User: What chemical problem does this site on a NUDIX hydrolase from the Terrabacteria group pose for an antibody?

Reply: The site mixes aromatic rings and prolines with acidic and basic side chains, so a binder has to cover nonpolar surface while accommodating both kinds of charge. All structures and effects discussed here come from computation, not from experiment.

User: Here is the target sequence: MYVTEELLAAAARRWGEPRRLELEFAITPRERGVIHSTSQPDRAHDVTFFIEHDGRFAVIAKPFFPPGVWRAPSGGLLPGEDIETGAKREALEETGLEIELRHYLLRIEARFTLDGEIEPWRTQVFLTRAASGDLAPRDTREIRAARWATREEIQGPIRAALLATGYPLFRYRVALTDATFERMDEVAAAR

Here is the starting antibody Fv: VH: QVQLVESGPEMRKPGESLKISCKTSGYDETDDLMAWVRQLPGKGLQWMGIIHLVYRQARYHPSVQGHVTMSTDSSLTTAYLQWSSLKASDTGIYYCARGKLKGGSLTGMHSWGQGTLVTVSS VL: DIQLTQSPDSLAVSLGERATINCKSSQSLFSGKTQKNYLAWYQHKSGQPPKLLFFWASTRESGVSDRFSGSGSGTDFTLTIDNLQAEDVALYYCQHPSAIGSNFGQGTKLEIK

Predicted complex (target, then binder):
Amino acid sequence: MYVTEELLAAAARRWGEPRRLELEFAITPRERGVIHSTSQPDRAHDVTFFIEHDGRFAVIAKPFFPPGVWRAPSGGLLPGEDIETGAKREALEETGLEIELRHYLLRIEARFTLDGEIEPWRTQVFLTRAASGDLAPRDTREIRAARWATREEIQGPIRAALLATGYPLFRYRVALTDATFERMDEVAAAR
Amino acid sequence: QVQLVESGPEMRKPGESLKISCKTSGYDETDDLMAWVRQLPGKGLQWMGIIHLVYRQARYHPSVQGHVTMSTDSSLTTAYLQWSSLKASDTGIYYCARGKLKGGSLTGMHSWGQGTLVTVSS
Amino acid sequence: DIQLTQSPDSLAVSLGERATINCKSSQSLFSGKTQKNYLAWYQHKSGQPPKLLFFWASTRESGVSDRFSGSGSGTDFTLTIDNLQAEDVALYYCQHPSAIGSNFGQGTKLEIK
Repeated sequence: MYVTEELLAAAARRWGEPRRLELEFAITPRERGVIHSTSQPDRAHDVTFFIEHDGRFAVIAKPFFPPGVWRAPSGGLLPGEDIETGAKREALEETGLEIELRHYLLRIEARFTLDGEIEPWRTQVFLTRAASGDLAPRDTREIRAARWATREEIQGPIRAALLATGYPLFRYRVALTDATFERMDEVAAAR
Repeated sequence: QVQLVESGPEMRKPGESLKISCKTSGYDETDDLMAWVRQLPGKGLQWMGIIHLVYRQARYHPSVQGHVTMSTDSSLTTAYLQWSSLKASDTGIYYCARGKLKGGSLTGMHSWGQGTLVTVSS
Repeated sequence: DIQLTQSPDSLAVSLGERATINCKSSQSLFSGKTQKNYLAWYQHKSGQPPKLLFFWASTRESGVSDRFSGSGSGTDFTLTIDNLQAEDVALYYCQHPSAIGSNFGQGTKLEIK
């Protein structure tokens, strides 16, 4: 088991209660293939981290991302791995950054649908912080590039590039990112 | 099983355009990558690049960057290799090859087309 | 930019004997994350497409004879063919497969002595 109710409840106690979202997107057989080619058996989840440093967020591109397409780093937990350990490991691999988890922002249940079949997917979204701004992805086989982006860039040209692809998996990332910034504003206002 | 069928032999003159194809017969939704590999006369195998069939994004070897274009059709079953202006030095055999990710990384080219002979001469 | 150098450029080996082909990489092909070496071997016979023999340096592809073996780690890799048969006459290539950038070795021609 990768993600359990007990694991998520512990995360909520430590980093705050997340907003729950349910999302649904129709996919093609090829897009289902993309989901399956990047995941291990029985893995239908990721943890996504918005890593802040000096008012900017780390974003990555995989080798075949179209021009202008970037997203927040994300990765799956290993079997038995807790969220903090997994998030720190994945952030280091994808960006080279050491992070501290700050807020548990979103708990997302996604349904990717194809011909009446459902591919379920779960994403946990965290606001995190890095003390260093030195990006140096260690996973040079899967990560083409990492850079810092402002909220304006993420909500402007990056968002537009993701939507312009027309791909449901990138539309999922847009919906996730939009909700993340709404949650960040809510958390900031409550302070 | 998945098979790769390339278009037939082509003869052209320098400066002419050409588009050759590689069609996947059968389907495996986990094999999302198609590479092109060439063998010029008297030379070994040379990597030209690879395209992701879903994202339609290609990565080119520096030796052919800007000289060829890789693309796919709307059904994502056919990959193309295209020249806008052939050179005599493009004469050779062009293979398509199917790549698979294992644990997110390319491990090798598991299936190959039969090869397309391209001859470019005055 | 990873460069692969094979040795020898050609060799002739008697039927039933052992052929050994080496591949040296300009950089380590080992991944600490996956604990795998990202090196592939191919056989290329005249008039046929290349055929994958090994990936991850030593993992045999389905349908490849157990007379073939792949070994090595880091920068030094070896393809070994035991009990050489006439059908083994071919060019042999190593490759560093990568979505970001890939190269083949220059090839090794194997002949019967």

Numbering is sequential along each chain, with no antibody scheme. What comes of heavy-chain T to I at position 30?

Reply: By the model, the design is about as likely to bind as before. Threonine grazes target G33, H36 and S37, while isoleucine settles against G33. Heavy-chain D32 gains a salt bridge to target R30, but heavy-chain E29 loses its bridge to target R32, so the changes may cancel. The starting design remains the template, the best so far, on which each round builds.

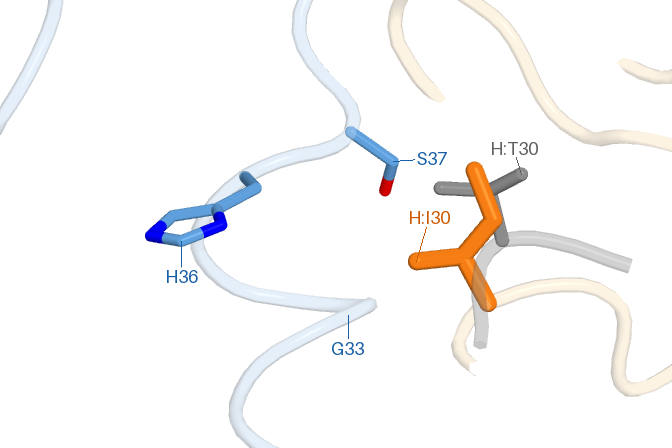
Heavy-chain T to I at position 30, with the old side chain gray, the new one orange, and target G33, H36 and S37 blue. Only one of the repeated predictions is pictured each time, with dashes for its possible hydrogen bonds; some don't hold up in repeat predictions, and the text doesn't count them.

User: What about heavy-chain S to K at position 105 with light-chain P to W at position 97?

Reply: The model makes this pair less likely to bind. Lysine bridges to target E142, which serine only brushed. However, the backbone hydrogen bond from light-chain P97 to target R141 disappears with tryptophan, and light-chain A99 and I100 lose contact with target F64 and P63, respectively. These losses may outweigh the new bridge, and neither mutation is kept.

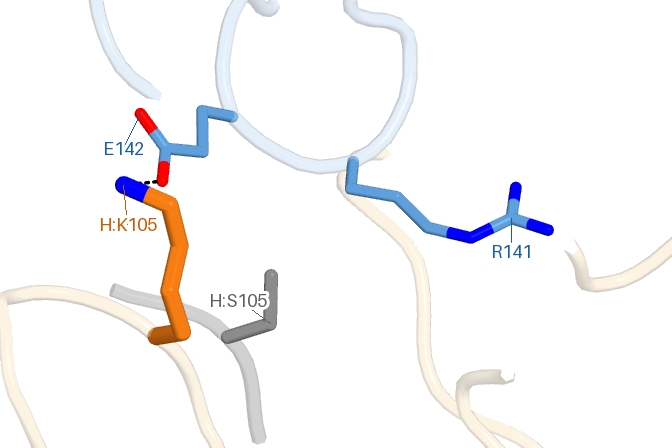
Heavy-chain S to K at position 105, with target R141 and E142.

User: And heavy-chain Y to M at position 55 with S to M at position 105?

Reply: Predicted binding is essentially unchanged, so the template stays. Heavy-chain M55 keeps tyrosine's contacts with target Y167 and F170 and trades F64 for P66. Heavy-chain M105 lies against target R141 and E142 more fully than serine. Against that, heavy-chain V54 loses its hold on target V34 and Y167.

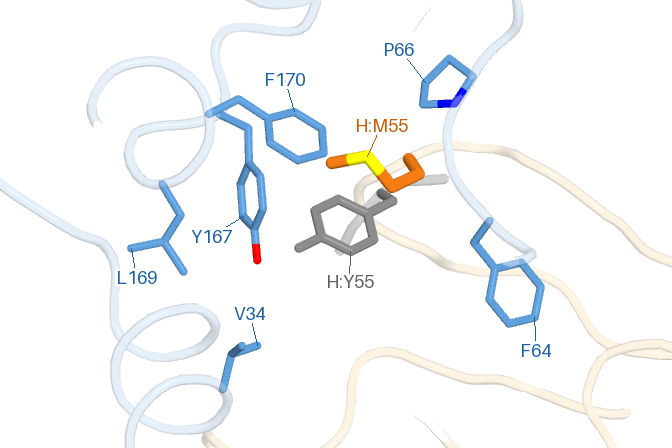
Heavy-chain Y to M at position 55, with target F64, P66, Y167 and F170.

User: How about heavy-chain D to N at position 32 with G to E at position 104?

Reply: This design is more likely to bind, by the model, and becomes the template. Aspartate hardly reached the target, whereas asparagine hydrogen-bonds to target R30. Glutamate replaces glycine's faint contacts with a salt bridge to target K62, though it sits near the like-charged E142. Heavy-chain R98 also no longer crowds the positive target R30. This round cannot divide the credit between the mutations.

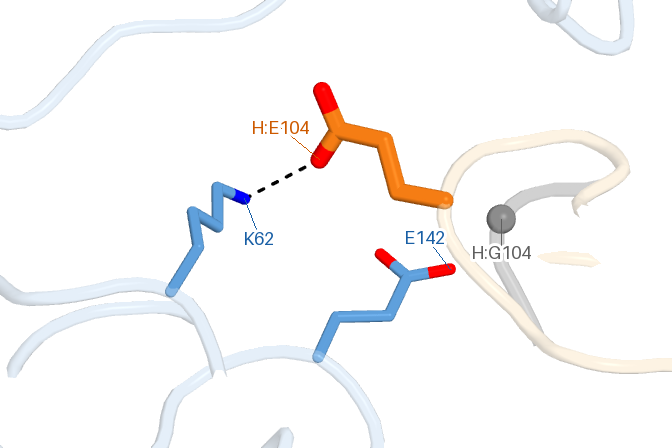
Heavy-chain G to E at position 104, with target K62 and E142.

User: What does heavy-chain T to H at position 30 do?

Reply: It leaves the modelled chance of binding about level and is not kept. Histidine rests on target H36, where threonine only skimmed G33. As with isoleucine, extra contact here seems to add little.

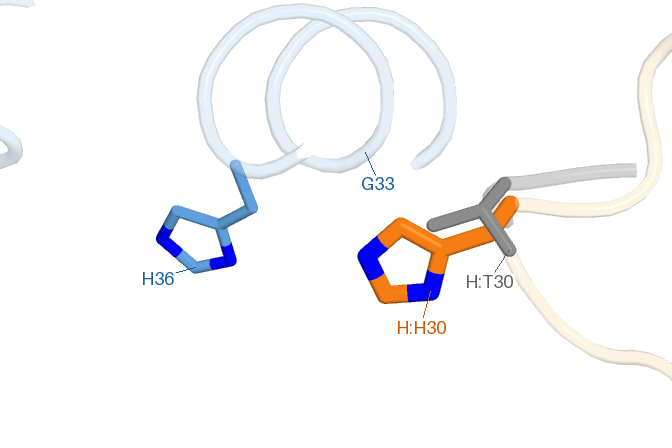
Heavy-chain T to H at position 30, with target G33 and H36.

User: And light-chain Y to R at position 38?

Reply: The model finds it more likely to bind, so it joins the template. Tyrosine lay against target R141, while arginine forms a salt bridge with target D139, despite the nearby positive charge of R141. Light-chain K33 also gains bridges to target E90 and E94. Better pairing with these acidic residues plausibly outweighs the repulsion.

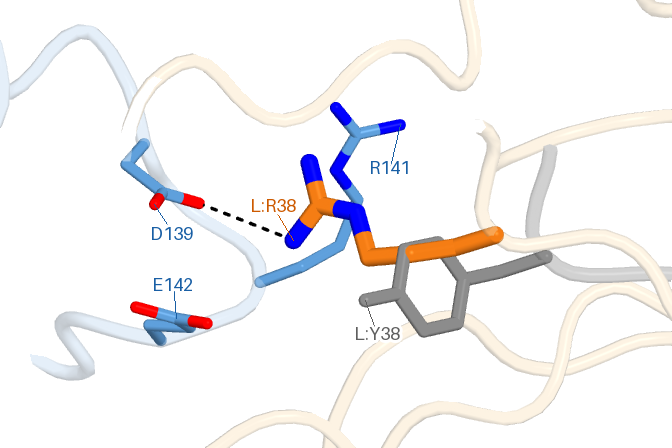
Light-chain Y to R at position 38, with target D139, R141 and E142.

User: What happens with light-chain A to S at position 99?

Reply: Binding becomes less likely in the model, and alanine stays. Both residues sit against target P63 and F64, but with serine the neighbouring light-chain I100 loses contact with target R144. A hydroxyl is costly to strip of water, so it may suit this nonpolar patch less well than alanine's methyl group.

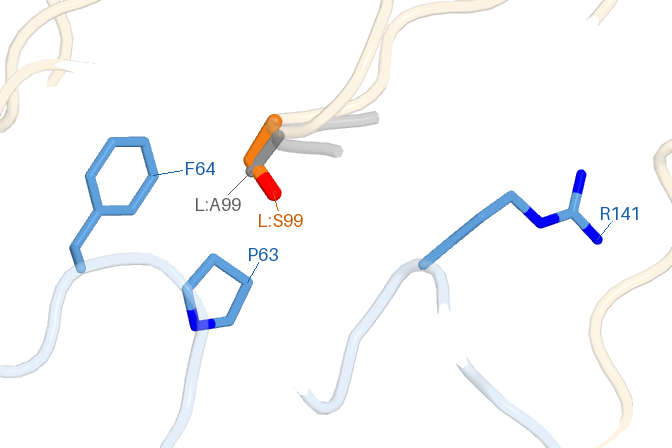
Light-chain A to S at position 99, with target P63, F64 and R141.

User: What if heavy-chain L to Q at position 101 accompanies light-chain A to S at position 99?

Reply: The pair is less likely to bind than the template, by the model, and is dropped. Glutamine gives up most of leucine's contact with target S37. Serine hydrogen-bonds to the backbone of target R141 but leaves F64, and light-chain I100 again loses target R144. The new bond apparently does not repay the lost packing.

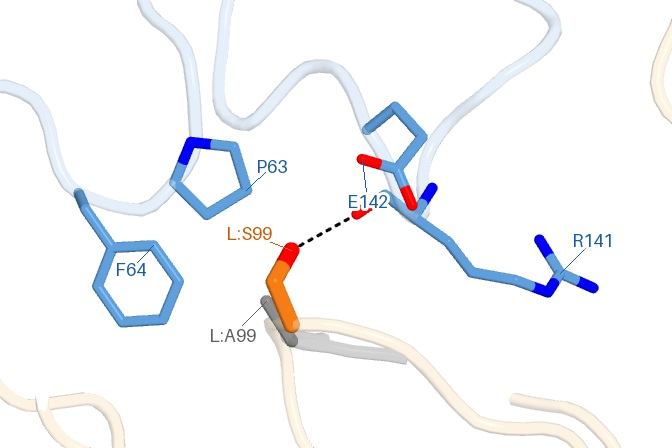
Light-chain A to S at position 99, with target P63, F64, R141 and E142.

User: How does heavy-chain H to V at position 52 fare with light-chain S to L at position 31?

Reply: By the model it is far less likely to bind, so the template stands. Valine still meets target F64, as histidine did, and leucine reaches target E142 where serine had no steady partner. Yet heavy-chain N32 loses its hydrogen bond to target R30, and heavy-chain L33 and R59 lose packing against target F64 and P63, respectively. Histidine may help organise its neighbours, but neither mutation is tested alone.

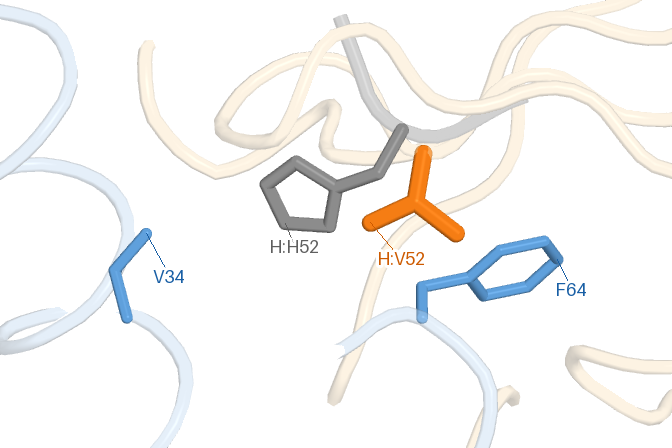
Heavy-chain H to V at position 52, with target V34 and F64.

User: What about heavy-chain G to A at position 99 with E to G at position 104?

Reply: The result is more likely to bind, by the model, and becomes the template. Neither residue at heavy-chain position 99 has a steady target contact. Restoring glycine at 104 keeps a backbone-to-backbone hydrogen bond with target S37 but gives up contact with T38 and the bridge to K62. Heavy-chain E29 and T30 gain contacts with target P29 and G33, respectively. The contacts do not clearly explain the gain; alanine might steady the loop, or glycine might ease its turn.

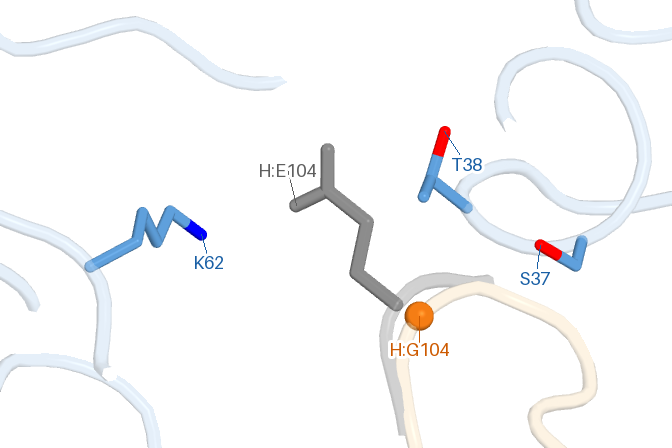
Heavy-chain E to G at position 104, with target S37, T38 and K62.

User: And heavy-chain G to E at position 104 with light-chain A to S at position 99?

Reply: Together they lower the predicted likelihood of binding, and neither is kept. Glutamate exchanges glycine's backbone bond to target S37 for contact with T38 and a bridge to R43, close to the negative E142. Serine retains target P63 and F64, but light-chain I100 loses target R144. Since serine alone is unfavorable, glutamate need not be to blame.

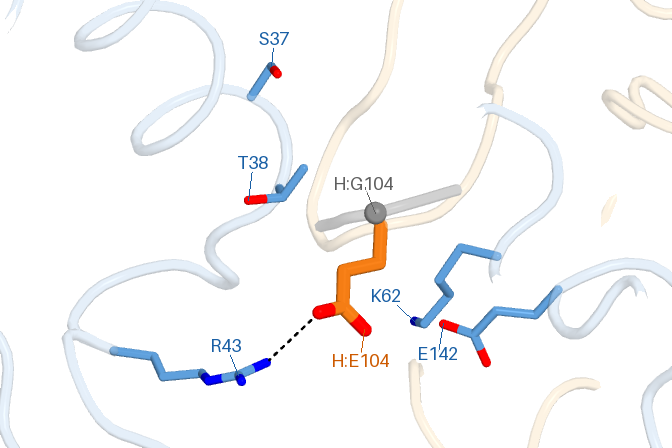
Heavy-chain G to E at position 104, with target S37, T38, R43 and E142.

User: What comes of light-chain I to L at position 100?

Reply: The model rates it about equally likely to bind, and isoleucine stays. Leucine preserves the contacts with target P63 and R144, adding packing and a backbone hydrogen bond with R141. Those additions bring no evident benefit.

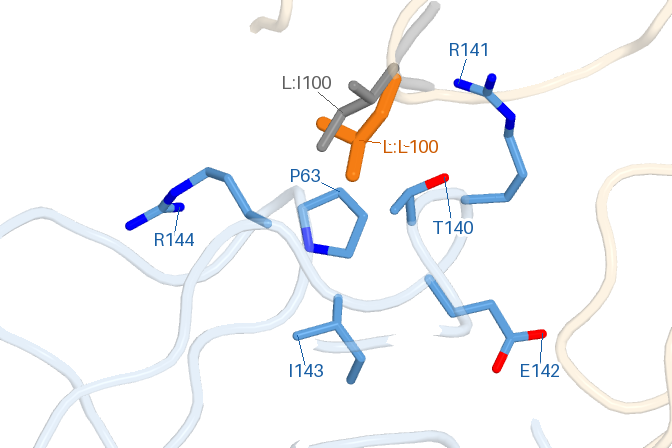
Light-chain I to L at position 100, with target P63, R141 and R144.

User: And heavy-chain K to L at position 102?

Reply: The computed chance of binding hardly moves, so the template is unchanged. Either side chain only brushes target S37, which suggests that the charge here matters little.

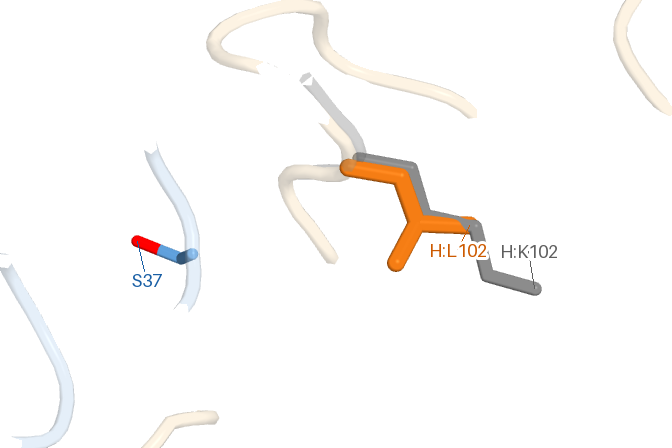
Heavy-chain K to L at position 102, with target S37.

User: What does heavy-chain N to L at position 32 do?

Reply: It makes the design less likely to bind, by the model, so asparagine stays. Leucine nestles against target G33 and V34, but its side chain cannot supply the hydrogen bond to R30. Heavy-chain E29 and T30 also lose packing along that target helix. A polar partner seems more useful here than added nonpolar surface.

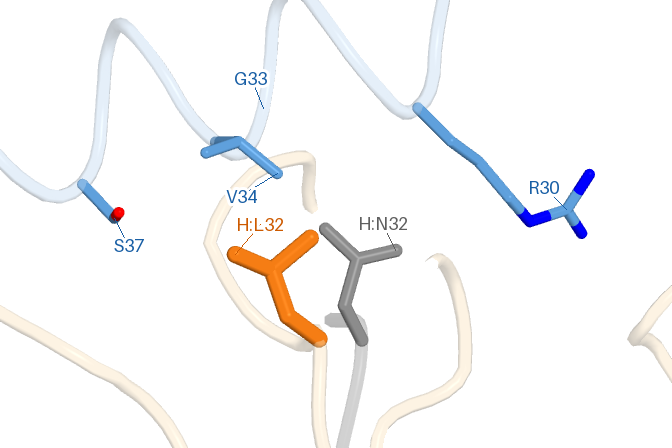
Heavy-chain N to L at position 32, with target R30, G33 and V34.

User: How about heavy-chain S to P at position 105?

Reply: Binding is predicted to be about as likely as before, and serine remains. Both residues make only glancing contact with target E142, and the loop appears to tolerate proline's stiffness.

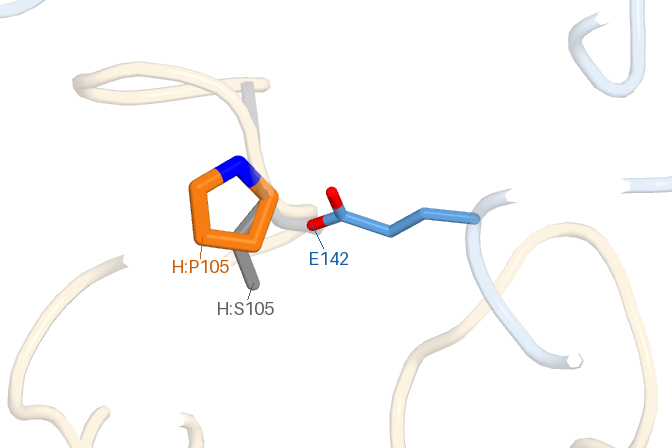
Heavy-chain S to P at position 105, with target E142.

User: On the current template, what comes of heavy-chain L to Q at position 101 with light-chain A to S at position 99?

Reply: The pair is again less likely to bind, by the model, and is set aside. This time glutamine keeps leucine's contact with target S37, and serine keeps alanine's with P63 and F64. Light-chain H96 gains a hydrogen bond to target R141, but light-chain I100 loses target R144, as in every round with this serine.

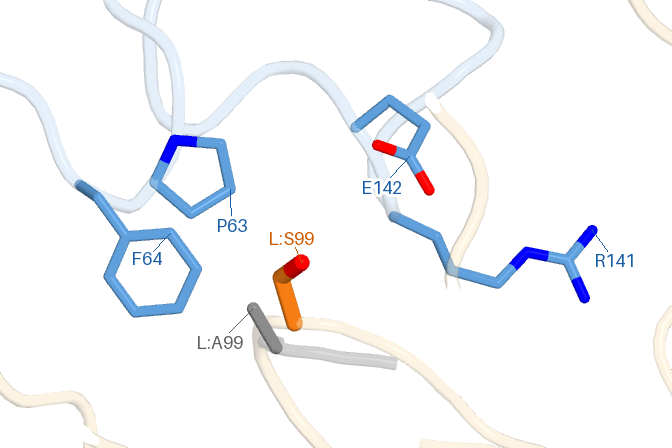
Light-chain A to S at position 99, with target P63, F64, R141 and E142.

User: And heavy-chain K to L at position 102 with light-chain I to L at position 100?

Reply: The model sees no real change in the likelihood of binding, matching each mutation alone. Heavy-chain L102 skims target S37 as lysine did, and light-chain L100 adds target R141 to the existing P63 and R144 contacts. The template stays.

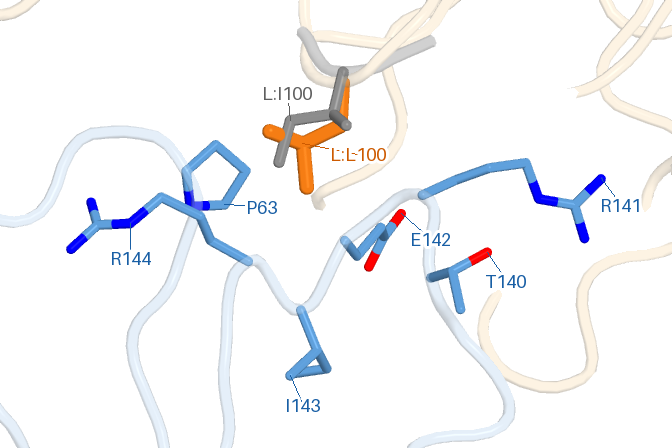
Light-chain I to L at position 100, with target P63, R141 and R144.

User: Which design is best overall?

Reply: It is the template from round ten, which by the model is far more likely to bind than the start and has a confidently predicted interface. It carries heavy-chain D to N at position 32, heavy-chain G to A at position 99 and light-chain Y to R at position 38.

Its sequence is: VH: QVQLVESGPEMRKPGESLKISCKTSGYDETDNLMAWVRQLPGKGLQWMGIIHLVYRQARYHPSVQGHVTMSTDSSLTTAYLQWSSLKASDTGIYYCARAKLKGGSLTGMHSWGQGTLVTVSS VL: DIQLTQSPDSLAVSLGERATINCKSSQSLFSGKTQKNRLAWYQHKSGQPPKLLFFWASTRESGVSDRFSGSGSGTDFTLTIDNLQAEDVALYYCQHPSAIGSNFGQGTKLEIK

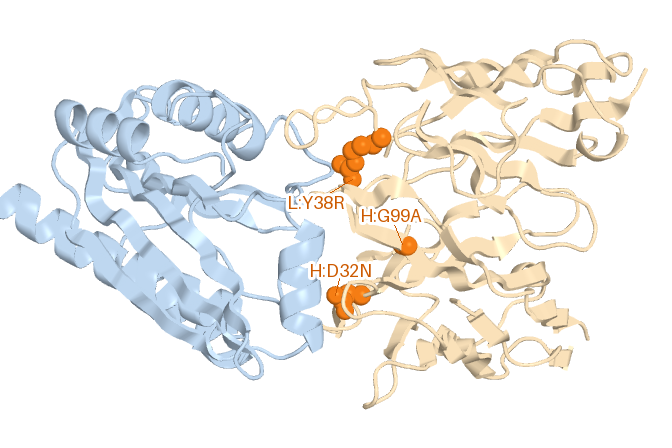
The whole final complex, with the target pale blue, the binder pale orange and side chains that differ from the start as orange spheres.

User: What does this target want from a binder?

Reply: The predictions favor close cover of target P63 and F64, supplied by heavy-chain L33, I50, H52, Q57 and R59 and light-chain A99 and I100. Light-chain position 99 does better with alanine than serine, while position 100 accepts isoleucine or leucine, both reaching target R144. Nearby, the hydrophobic heavy-chain V54 and Y55 cover target V34, Y167 and F170.

Around that core, they favor a hydrogen-bonding amide at heavy-chain position 32 for target R30, and glycine at 104, bonded to the backbone of target S37, together with alanine at heavy-chain 99. Positive side chains at light-chain positions 33 and 38 suit the acidic residues, pairing in the final model with target E94 and E142, respectively. Heavy-chain positions 30, 102 and 105 appear tolerant.

The predictions argue against serine at light-chain 99 and leucine at heavy-chain 32. They also disfavor heavy-chain K105 combined with light-chain W97 and, most strongly, heavy-chain V52 combined with light-chain L31.